# An antibody Fv against a contact-dependent growth inhibition immunity protein

A glutamate projects from a helix of the target, with an antibody arginine and several hydrophobic side chains gathered around it. The target is a contact-dependent growth inhibition system immunity protein from Enterobacterales, possibly a single domain of it. Every structure and effect on binding described here is computed, not measured.

Target sequence: MDADMSKLCEMDNLVVAYFGQDCDIFDPDMDFDNLLNEYLATSHPFNLRMLLANIQEFEQDPDGLAIFSERYKHDFWPDRWDMTAEQWIGIVKERVINNLHTNGHSSELSHF

Starting design: VH: QVQLQQSGPGLVKPSGTLSLTCAVSGAPMNSDQRYSWVRQSPGRGLEWIGGIFVTGSAYYSPSLKSRVTMSVDQPKNQFSLHLTSVTAADTAVYYCARVAGGDFYWGQGTLVTVSS VL: DIQLTQSPSSLSVSVGDRVTITCRASQAIYFNLAWYQQKPGKAPKLLLYAASYLESGVPSRFSGSGSGTDFTLTISSLQPEDFATYYCQHLGLLTFFGGGTKVEIK

Predicted structure:
């Protein structure tokens, strides 16, 4: 079943474009911090706010981790960084929030 | 306010090495910002060369990767570009930039001419 | 890797014209496409991010659309200050620029 490209969320961008199966072409060491630093540097504050909203949606659903794992089952394996999906999401959330505070975009955090 | 000031020679001989430095002022270099080099020529427009983090981790344009090196000197709050084996095709205005929040914050630009 | 192909390479237009510039990516980049405006002697200025969202302070006559591989920048009614060169850009692990579109006032 083809995904509807008009409904792409920011989590798709982070997972597929930065942490997807091809990330070793760009960072042979597959370092979590390097990949996340690239995402944080290259993403507009609006994109980071959208990501926080996507994370909130997963967190509010009792089945959210299962939905996340099923959506990305072919693109993403967080055990490559000795993490579960829940741990990975939690670290990403913390880093995005800290980035928005540090770079003077705290207004993007008003609903989170 | 963070500002970028470029330095380096504007003339390089063919087969030589192009070397430029960008000084960051106003704040220490930030670990979650990318420090990049971009060049612009009339025939090719804007061309990204590479980016580096203060950790020393660097990513380079695939077309230039074999000839390019970037480095960071944190004590001096500077980052640098080295491009080897230059030809006339490397003549361009070279910009350093700080990449943060999905945007580029540009230095003043340096015209580098590759000529005998 | 990713190549961005802009069309046209130049335009000659009049004030008030609707201008459309296209950018095609050689592979899917989702909505990770920005548009920049550059005037002579100046560094490029961000106009749109994430394909369709206006940067703060950018006039509403600018709009963008597209996702995946095909993207469009539209100026609904060209103003004299819009004479410039426009670049699409993919910003991710690596950075790629389109070849540019020079918009000249007829």
């Amino acid at each position: 079943m083809d995904a509807d490209m008009s409904k792409l969320c920011e989590m798709d961008n982070l997972v597929v474009a930065y942490f997807g199966q091809d990330c070793d072409i760009f960072d042979p060491d597959m370092d979590f911090d390097n990949l996340l630093n690239e995402y944080l540097a290259t993403s507009h504050p609006f994109n980071l706010r959208m990501l926080l909203a996507n994370i909130q949606e997963f967190e509010q659903d009792p089945d959210g981790l299962a939905i996340f794992s099923e959506r990305y089952k072919h693109d993403f394996w967080p055990d490559r960084w000795d993490m579960t999906a829940e741990q990975w999401i939690g670290i990403v959330k913390e880093r995005v929030i800290n980035n928005l505070h540090t770079n003077g975009h705290s207004s993007e955090l008003s609903h989170f | 306010q963070v500002q970028l000031q470029q330095s380096g020679p504007g003339l390089v001989k063919p087969s030589g090495t192009l070397s430029l430095t960008c000084a960051v002022s106003g704040a220490p270099m930030n670990s979650d910002q990318r420090y990049s080099w971009v060049r612009q020529s009339p025939g090719r427009g804007l061309e990204w060369i590479g980016g580096i983090f203060v950790t020393g981790s660097a990513y380079y344009s695939p077309s230039l990767k074999s000839r390019v090196t970037m480095s960071v000197d944190q004590p001096k709050n500077q980052f640098s570009l080295h491009l080897t084996s230059v030809t006339a095709a490397d003549t361009a205005v070279y910009y350093c930039a700080r990449v943060a929040g999905g945007d580029f914050y540009w230095g003043q630009g340096t015209l580098v001419t590759v000529s005998s | 890797d990713i190549q961005l192909t802009q069309s046209p390479s130049s335009l000659s237009v009049s004030v008030g014209d609707r201008v459309t510039i296209t950018c095609r990516a050689s592979q899917a980049i989702y909505f990770n496409l920005a548009w920049y405006q550059q005037k002579p002697g100046k560094a490029p200025k961000l106009l749109l991010y994430a394909a369709s969202y206006l940067e703060s302070g950018v006039p509403s006559r600018f709009s963008g659309s597209g996702s995946g591989t095909d993207f469009t920048l539209t100026i609904s009614s060209l103003q004299p200050e819009d004479f410039a060169t426009y670049y699409c850009q993919h910003l991710g692990l690596l950075t790629f620029f389109g070849g540019g579109t020079k918009v000249e006032i007829k």

HC and LC mark the antibody's heavy and light chains, each numbered sequentially. Residues without a chain label belong to the target.

The glutamate is E38, and its salt-bridge partner is HC R34. Nearby, LC L93 and L94 rest against F26. In CDR-H3, HC G101 and G102 make backbone hydrogen bonds to A41, with HC G102 also reaching S43. LC Y49 and Y53 cover F46, while CDR-L1 lies along the stretch from L8 to V16.

## Trial 1

With HC Y59W/G102R and LC F31S/L93I, the design is predicted to bind far worse. No reliable complex emerges, so there are no new contacts to inspect. Putting arginine at HC 102, where glycine brought the loop against the target backbone, could cause crowding, but any of the mutations may be responsible.

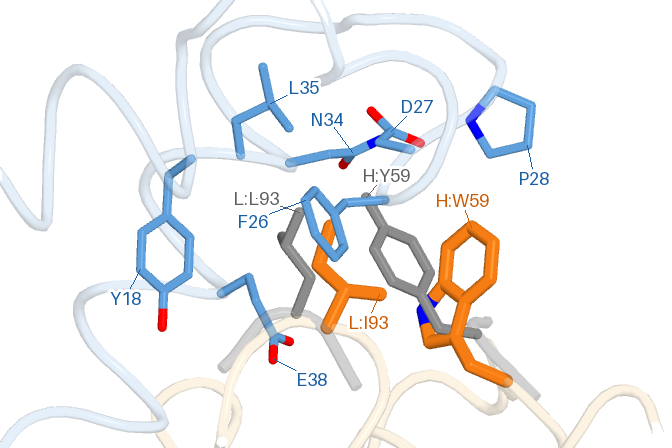
LC L93I and HC Y59W near Y18, F26, D27 and E38, with old side chains gray, new ones orange and target residues blue. Throughout, dashed lines are the polar contacts of just the one model drawn; the description keeps to bonds found in a majority of the models.

## Trial 2

HC G101R alone gives a much lower predicted affinity. The arginine keeps the backbone hydrogen bond to A41 and adds contact with P45, but finds no salt bridge. A long, charged side chain may be costly to accommodate here without an acidic partner.

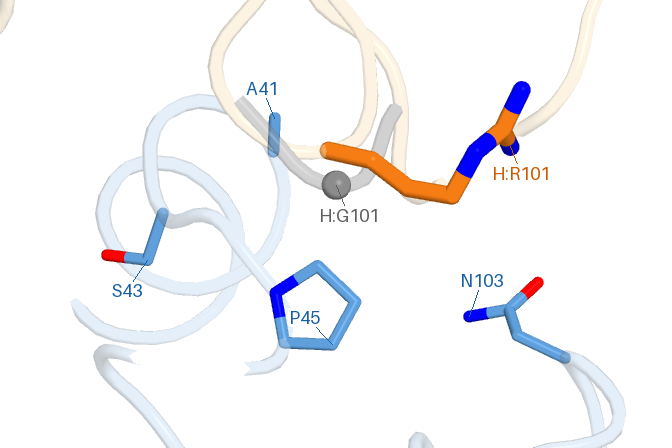
HC G101R with A41, S43, P45 and N103.

## Trial 3

LC F31H leaves the modelled interface about as it was. Phenylalanine lay against L8 and C9; histidine keeps C9 and hydrogen-bonds to E10, while HC F53 loses contact with A41. The polar gain may simply offset the lost packing, and the starting design stays in place.

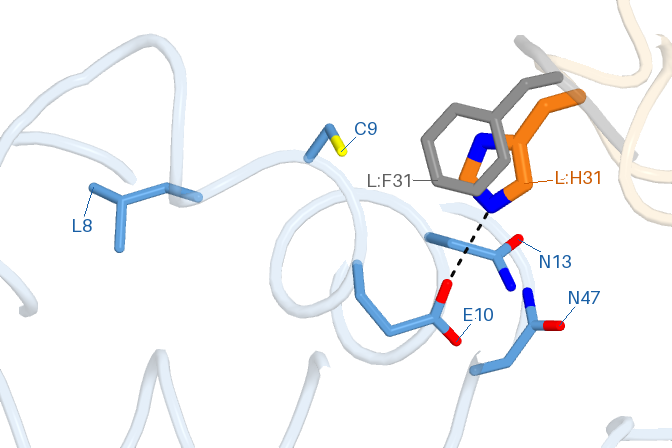
LC F31H beside L8, C9 and E10.

## Trial 4

HC F53R with LC F31L/Y49T/L93I makes little difference to predicted affinity. HC R53 forms a salt bridge with E38 but gives up the ring's contacts with N37 and A41. LC L31 shifts to M50, LC T49 keeps H44 but loses F46, and LC I93 retains Y18 and F26 without reaching L35 or E38. Gains and losses may cancel, and none of these mutations is kept.

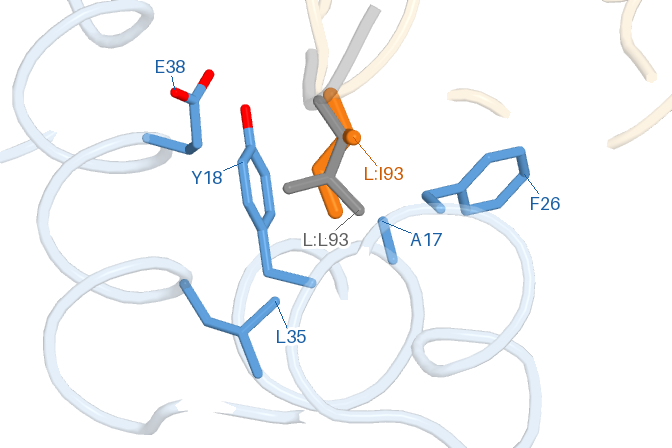
LC L93I among Y18, F26, L35 and E38.

## Trial 5

With HC G101N, the modelled interface improves. Glycine offered only its backbone hydrogen bond to A41. Asparagine preserves it, sits against P45, and hydrogen-bonds to N99, N103 and the backbone of L40 and S43. HC D32 also gains a salt bridge with R95. A compact, neutral side chain seems to suit these polar surroundings better than arginine did. This becomes the best design so far, and the next trials build on it.

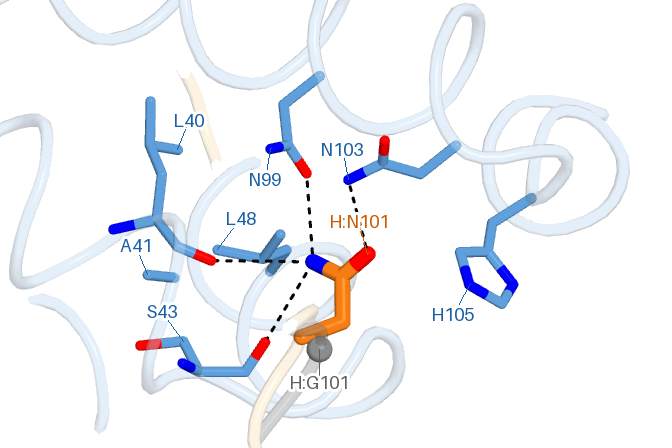
HC G101N with L40, A41, S43, N99 and N103.

## Trial 6

After LC F31N, the design is predicted to bind about as well as before. In this background the phenylalanine only grazes C9, E10, N13 and N47, and asparagine just brushes N47. There appears to be little to lose by removing the ring.

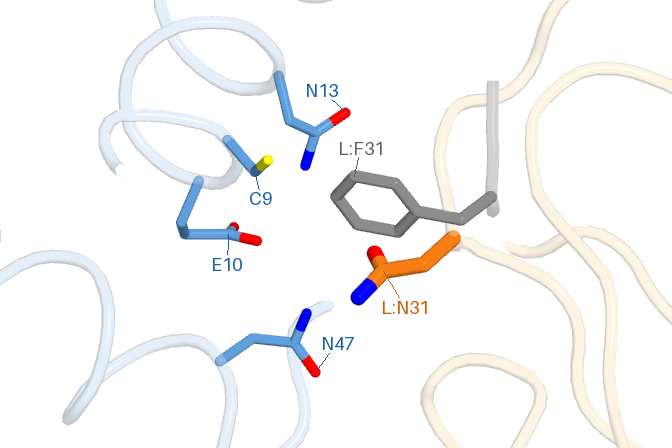
LC F31N near C9, E10, N13 and N47.

## Trial 7

HC F53R/G102R with LC F31N/L91R lowers predicted affinity sharply. The complex cannot be modelled with confidence. HC F53R and LC F31N have each been tolerated before, so suspicion falls on the other arginines. One replaces the glycine bonded to A41 and the other a leucine resting on T42, though neither is tested alone.

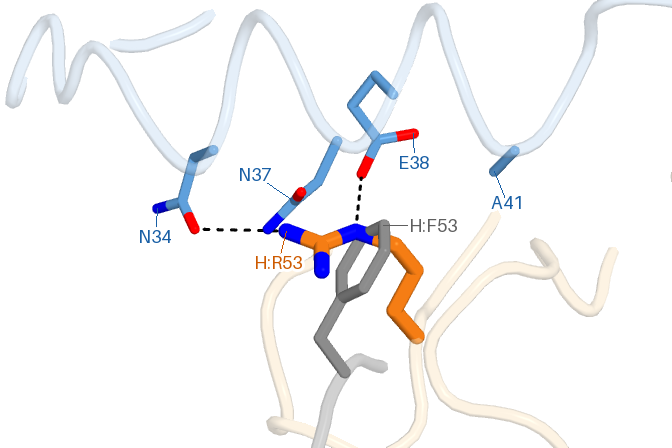
HC F53R near N34, N37, E38 and A41.

## Trial 8

HC N101S produces no clear change in predicted affinity. Serine keeps the A41 backbone bond and the P45 contact, trading asparagine's side-chain hydrogen bonds for one to H105. HC G102 regains its backbone bond to S43. Asparagine stays, but its particular network looks replaceable by another neutral polar arrangement.

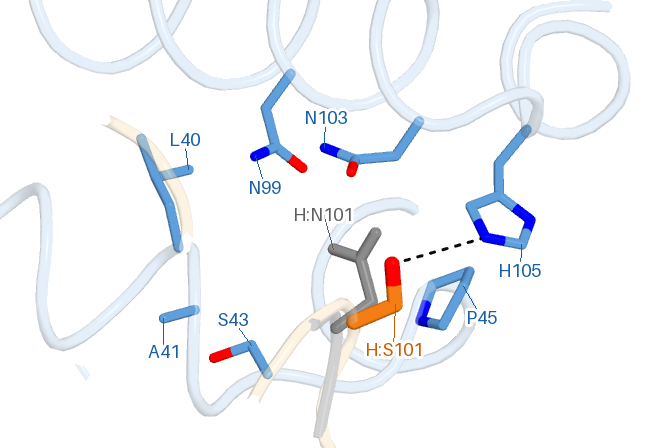
HC N101S with A41, S43, P45 and H105.

## Trial 9

The modelled interface holds steady with LC Y30F. Tyrosine only skimmed V16, and phenylalanine is similarly loose against D12 and N13, so the hydroxyl seems unimportant. The salt bridge from HC D32 to R95 disappears without evident cost.

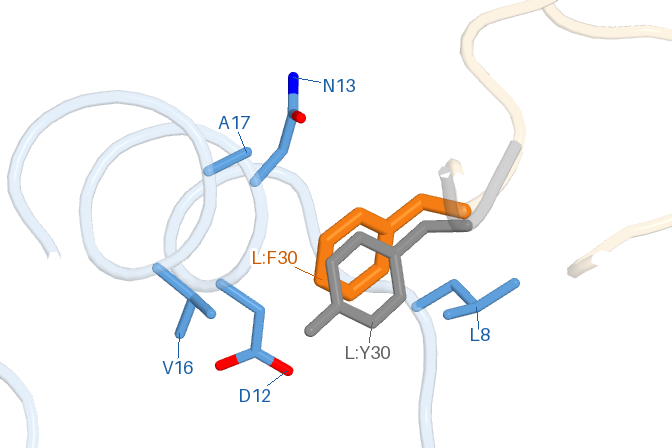
LC Y30F near D12, N13 and V16.

## Trial 10

LC A50I is predicted to bind neither better nor worse. Alanine scarcely reached N47, whereas isoleucine presses against both F46 and N47. However, LC Y49 loses F46 and LC E55 loses its hydrogen bond to H44. The added bulk appears to redistribute contacts around this patch without strengthening it.

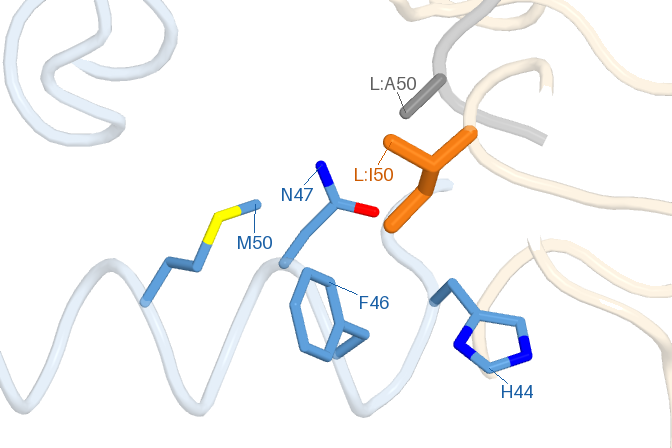
LC A50I beside H44, F46 and N47.

## Trial 11

With HC R34Y/F53L/G102L and LC G92T, the modelled interface deteriorates. HC Y34 only brushes A41, abandoning the salt bridge to E38, and HC L53 also leaves E38, settling on N34 and N37. HC L102 keeps the A41 backbone bond and adds T42 and H44, while LC T92 reaches F26. Stripping E38 of its partners is a plausible cause, although the mutations cannot be separated.

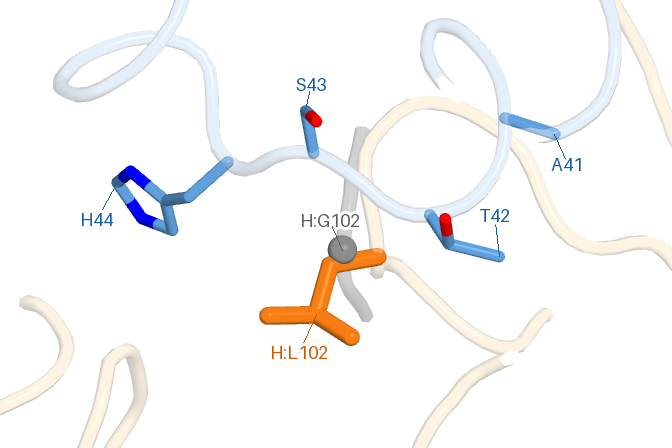
HC G102L along A41, T42, S43 and H44.

## Trial 12

Predicted affinity is essentially unchanged by HC Y59F with LC Y30T/Y49F/L93A. Without its hydroxyl, HC F59 loses the hydrogen bond to D27 and lies against I25 and F26. LC F49 still covers H44 and F46, and LC T30 remains peripheral. LC A93 keeps F26 but no longer reaches Y18 or E38. Both tyrosine hydroxyls look dispensable in this combination, which is not carried forward.

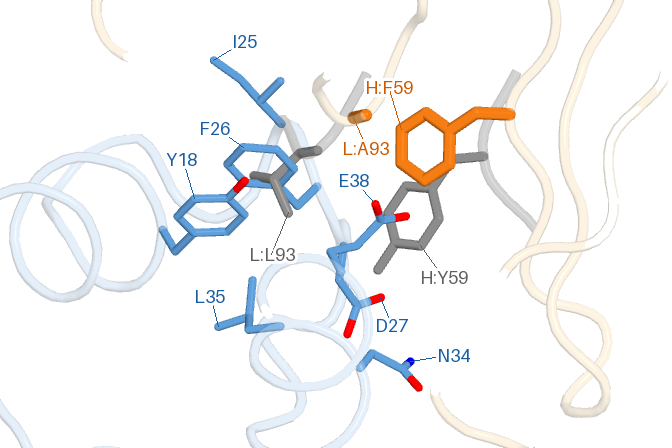
HC Y59F and LC L93A around Y18, I25, F26, D27 and E38.

## Trial 13

The HC F53Y/Y59V/A100H/N101F variant is predicted to bind worse. HC Y53 adds a hydrogen bond to E38 and HC H100 one to N103, but HC V59 loses D27 and makes only glancing contacts. HC F101 spreads across P45, L48, N99, L100, N103 and H105, at the expense of asparagine's side-chain hydrogen bonds. Covering polar groups with a ring that cannot satisfy them may hurt, as may losing the ring at HC 59.

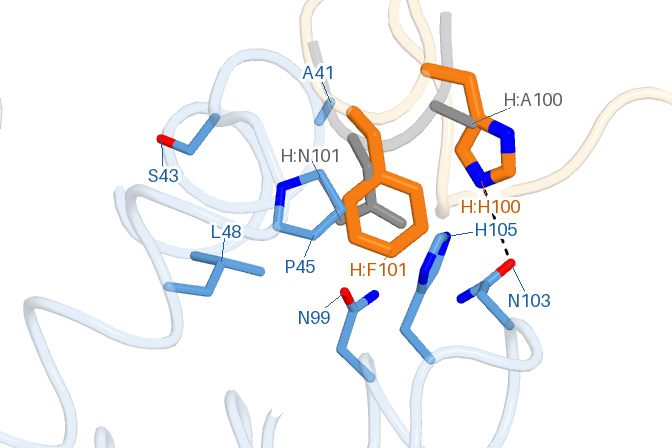
HC N101F/A100H near P45, L48, N99, N103 and H105.

## Trial 14

HC N101D with LC Y53N/L91I/L94V brings predicted affinity down. The new LC residues keep their predecessors' partners, F46, T42 and F26 respectively, though perhaps less snugly. HC D101 retains A41 and P45 and hydrogen-bonds to H105, but the bonds to L40, S43, N99 and N103 vanish. Aspartate cannot donate to backbone carbonyls, and its charge may be costly to bury. That explanation is tentative, given the accompanying mutations.

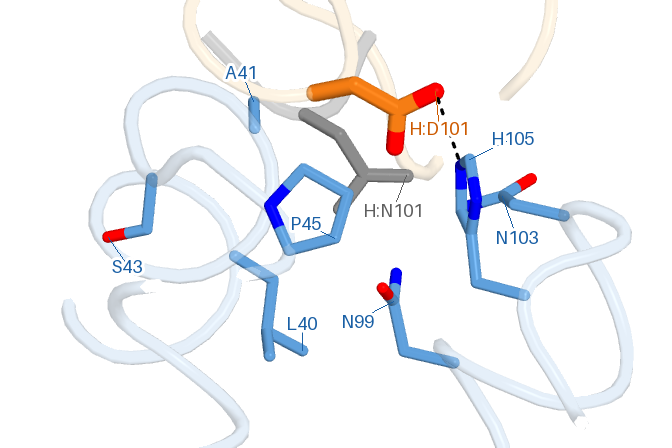
HC N101D with L40, S43, P45, N99, N103 and H105.

## Trial 15

The modelled interface deteriorates with HC V99R. Valine had only slight contact with A41, whereas arginine forms a salt bridge with E38 and lies against T42. Meanwhile HC F53 loses A41, HC Y59 loses E38, and HC D32 loses R95. Since HC R34 already pairs with E38, another arginine may disturb its neighbours more than it contributes.

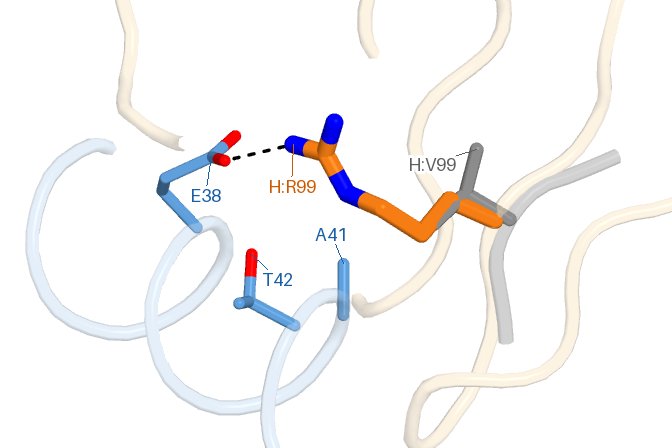
HC V99R near E38, A41 and T42.

## Trial 16

HC N30S/N101Q with LC F31N/L93I leaves predicted affinity about level. HC S30 gives up a hydrogen bond to N103. HC Q101 keeps A41 and P45 and, like serine, hydrogen-bonds to H105. LC N31 remains marginal, and LC I93 matches leucine's contacts with Y18, F26 and E38. The result fits a tolerance for neutral polar residues at HC 101, but gives no reason to replace the best design so far.

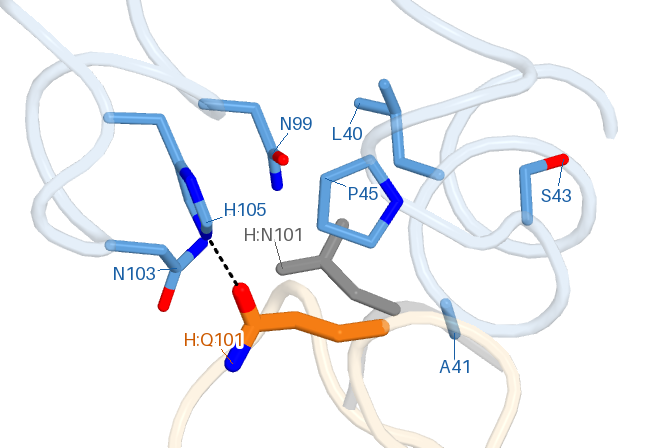
HC N101Q with A41, P45, N103 and H105.

## Trial 17

HC S31L/Y59Q/N101Y/G102T is predicted to bind far worse. No dependable binding geometry is found, so contacts cannot explain the result. Enlarging both CDR-H3 residues that bond to A41 may hold the loop away from the target, but losing the HC Y59 ring or adding bulk at HC 31, beside N37, could also matter.

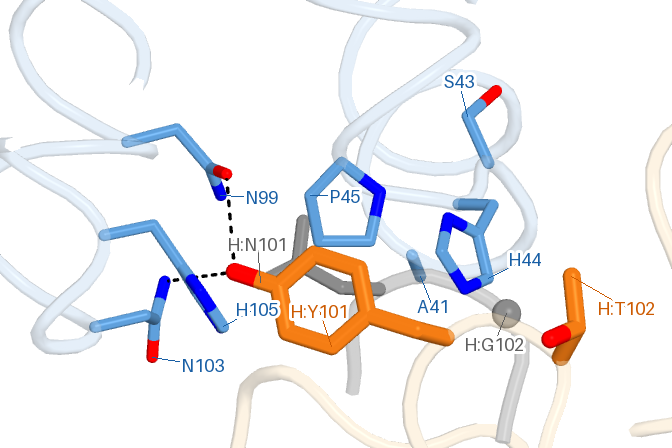
HC N101Y/G102T near A41, S43, H44 and P45.

## Trial 18

HC Q33Y/S57Y with LC F31Y/L93I raises predicted affinity. HC Y33 preserves glutamine's hydrogen bond to N103 and adds packing against it. HC S57 offered only a hydrogen bond to N34; tyrosine lies across D27, N34 and E38 and hydrogen-bonds to the backbone of F26, while HC Y59 relinquishes D27 and E38.

LC Y31 replaces glancing contacts with packing against L8 and a hydrogen bond to E10, and LC I93 keeps leucine's partners. The tyrosines plausibly help by combining a broad ring with a polar tip, though no single mutation can be credited. All are kept.

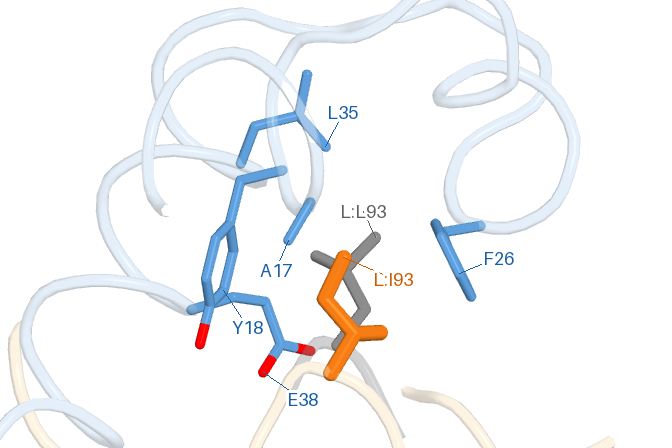
LC L93I among A17, Y18, F26, L35 and E38.

## The resulting design

The best design overall carries HC Q33Y/S57Y/G101N and LC F31Y/L93I. Its complex is modelled with confidence, and it is predicted to bind far better than the starting design.

Final design: VH: QVQLQQSGPGLVKPSGTLSLTCAVSGAPMNSDYRYSWVRQSPGRGLEWIGGIFVTGYAYYSPSLKSRVTMSVDQPKNQFSLHLTSVTAADTAVYYCARVANGDFYWGQGTLVTVSS VL: DIQLTQSPSSLSVSVGDRVTITCRASQAIYYNLAWYQQKPGKAPKLLLYAASYLESGVPSRFSGSGSGTDFTLTISSLQPEDFATYYCQHLGILTFFGGGTKVEIK

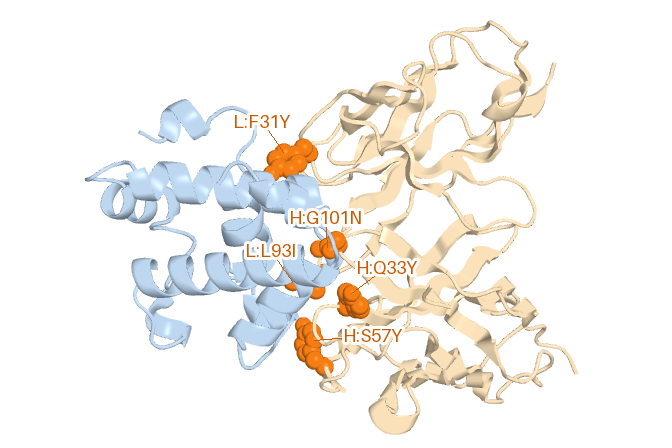
The whole final complex, with the target pale blue, the binder pale orange and side chains that differ from the start shown as orange spheres.

## What this target wants from a binder

The predictions favor a close approach of CDR-H3 to the backbone of A41, with a neutral polar side chain at HC 101. Asparagine is the clearest individual gain, serine does about as well, and glutamine is tolerated in combination. Arginine there is strongly disfavored, and designs carrying aspartate or an aromatic residue also fall behind. Glycine is the safest choice at HC 102, although its replacements were only tested alongside other mutations.

Around E38, the models favor keeping HC R34 as the charged partner, with HC F53 alongside. Further arginines bring no predicted gain, even when they form salt bridges.

The hydrophobic patches are covered by LC I93 and L94 and HC Y59 at F26, LC L91 at T42, and LC Y49 and Y53 at F46. Several of these positions accept substitutes, and extra bulk at LC 50 brings no net benefit.

At the edges, the predictions favor tyrosines at HC 33, HC 57 and LC 31, supported as a group together with LC L93I. Each both packs and hydrogen-bonds, at N103, around F26 and D27, and at L8 and E10 respectively.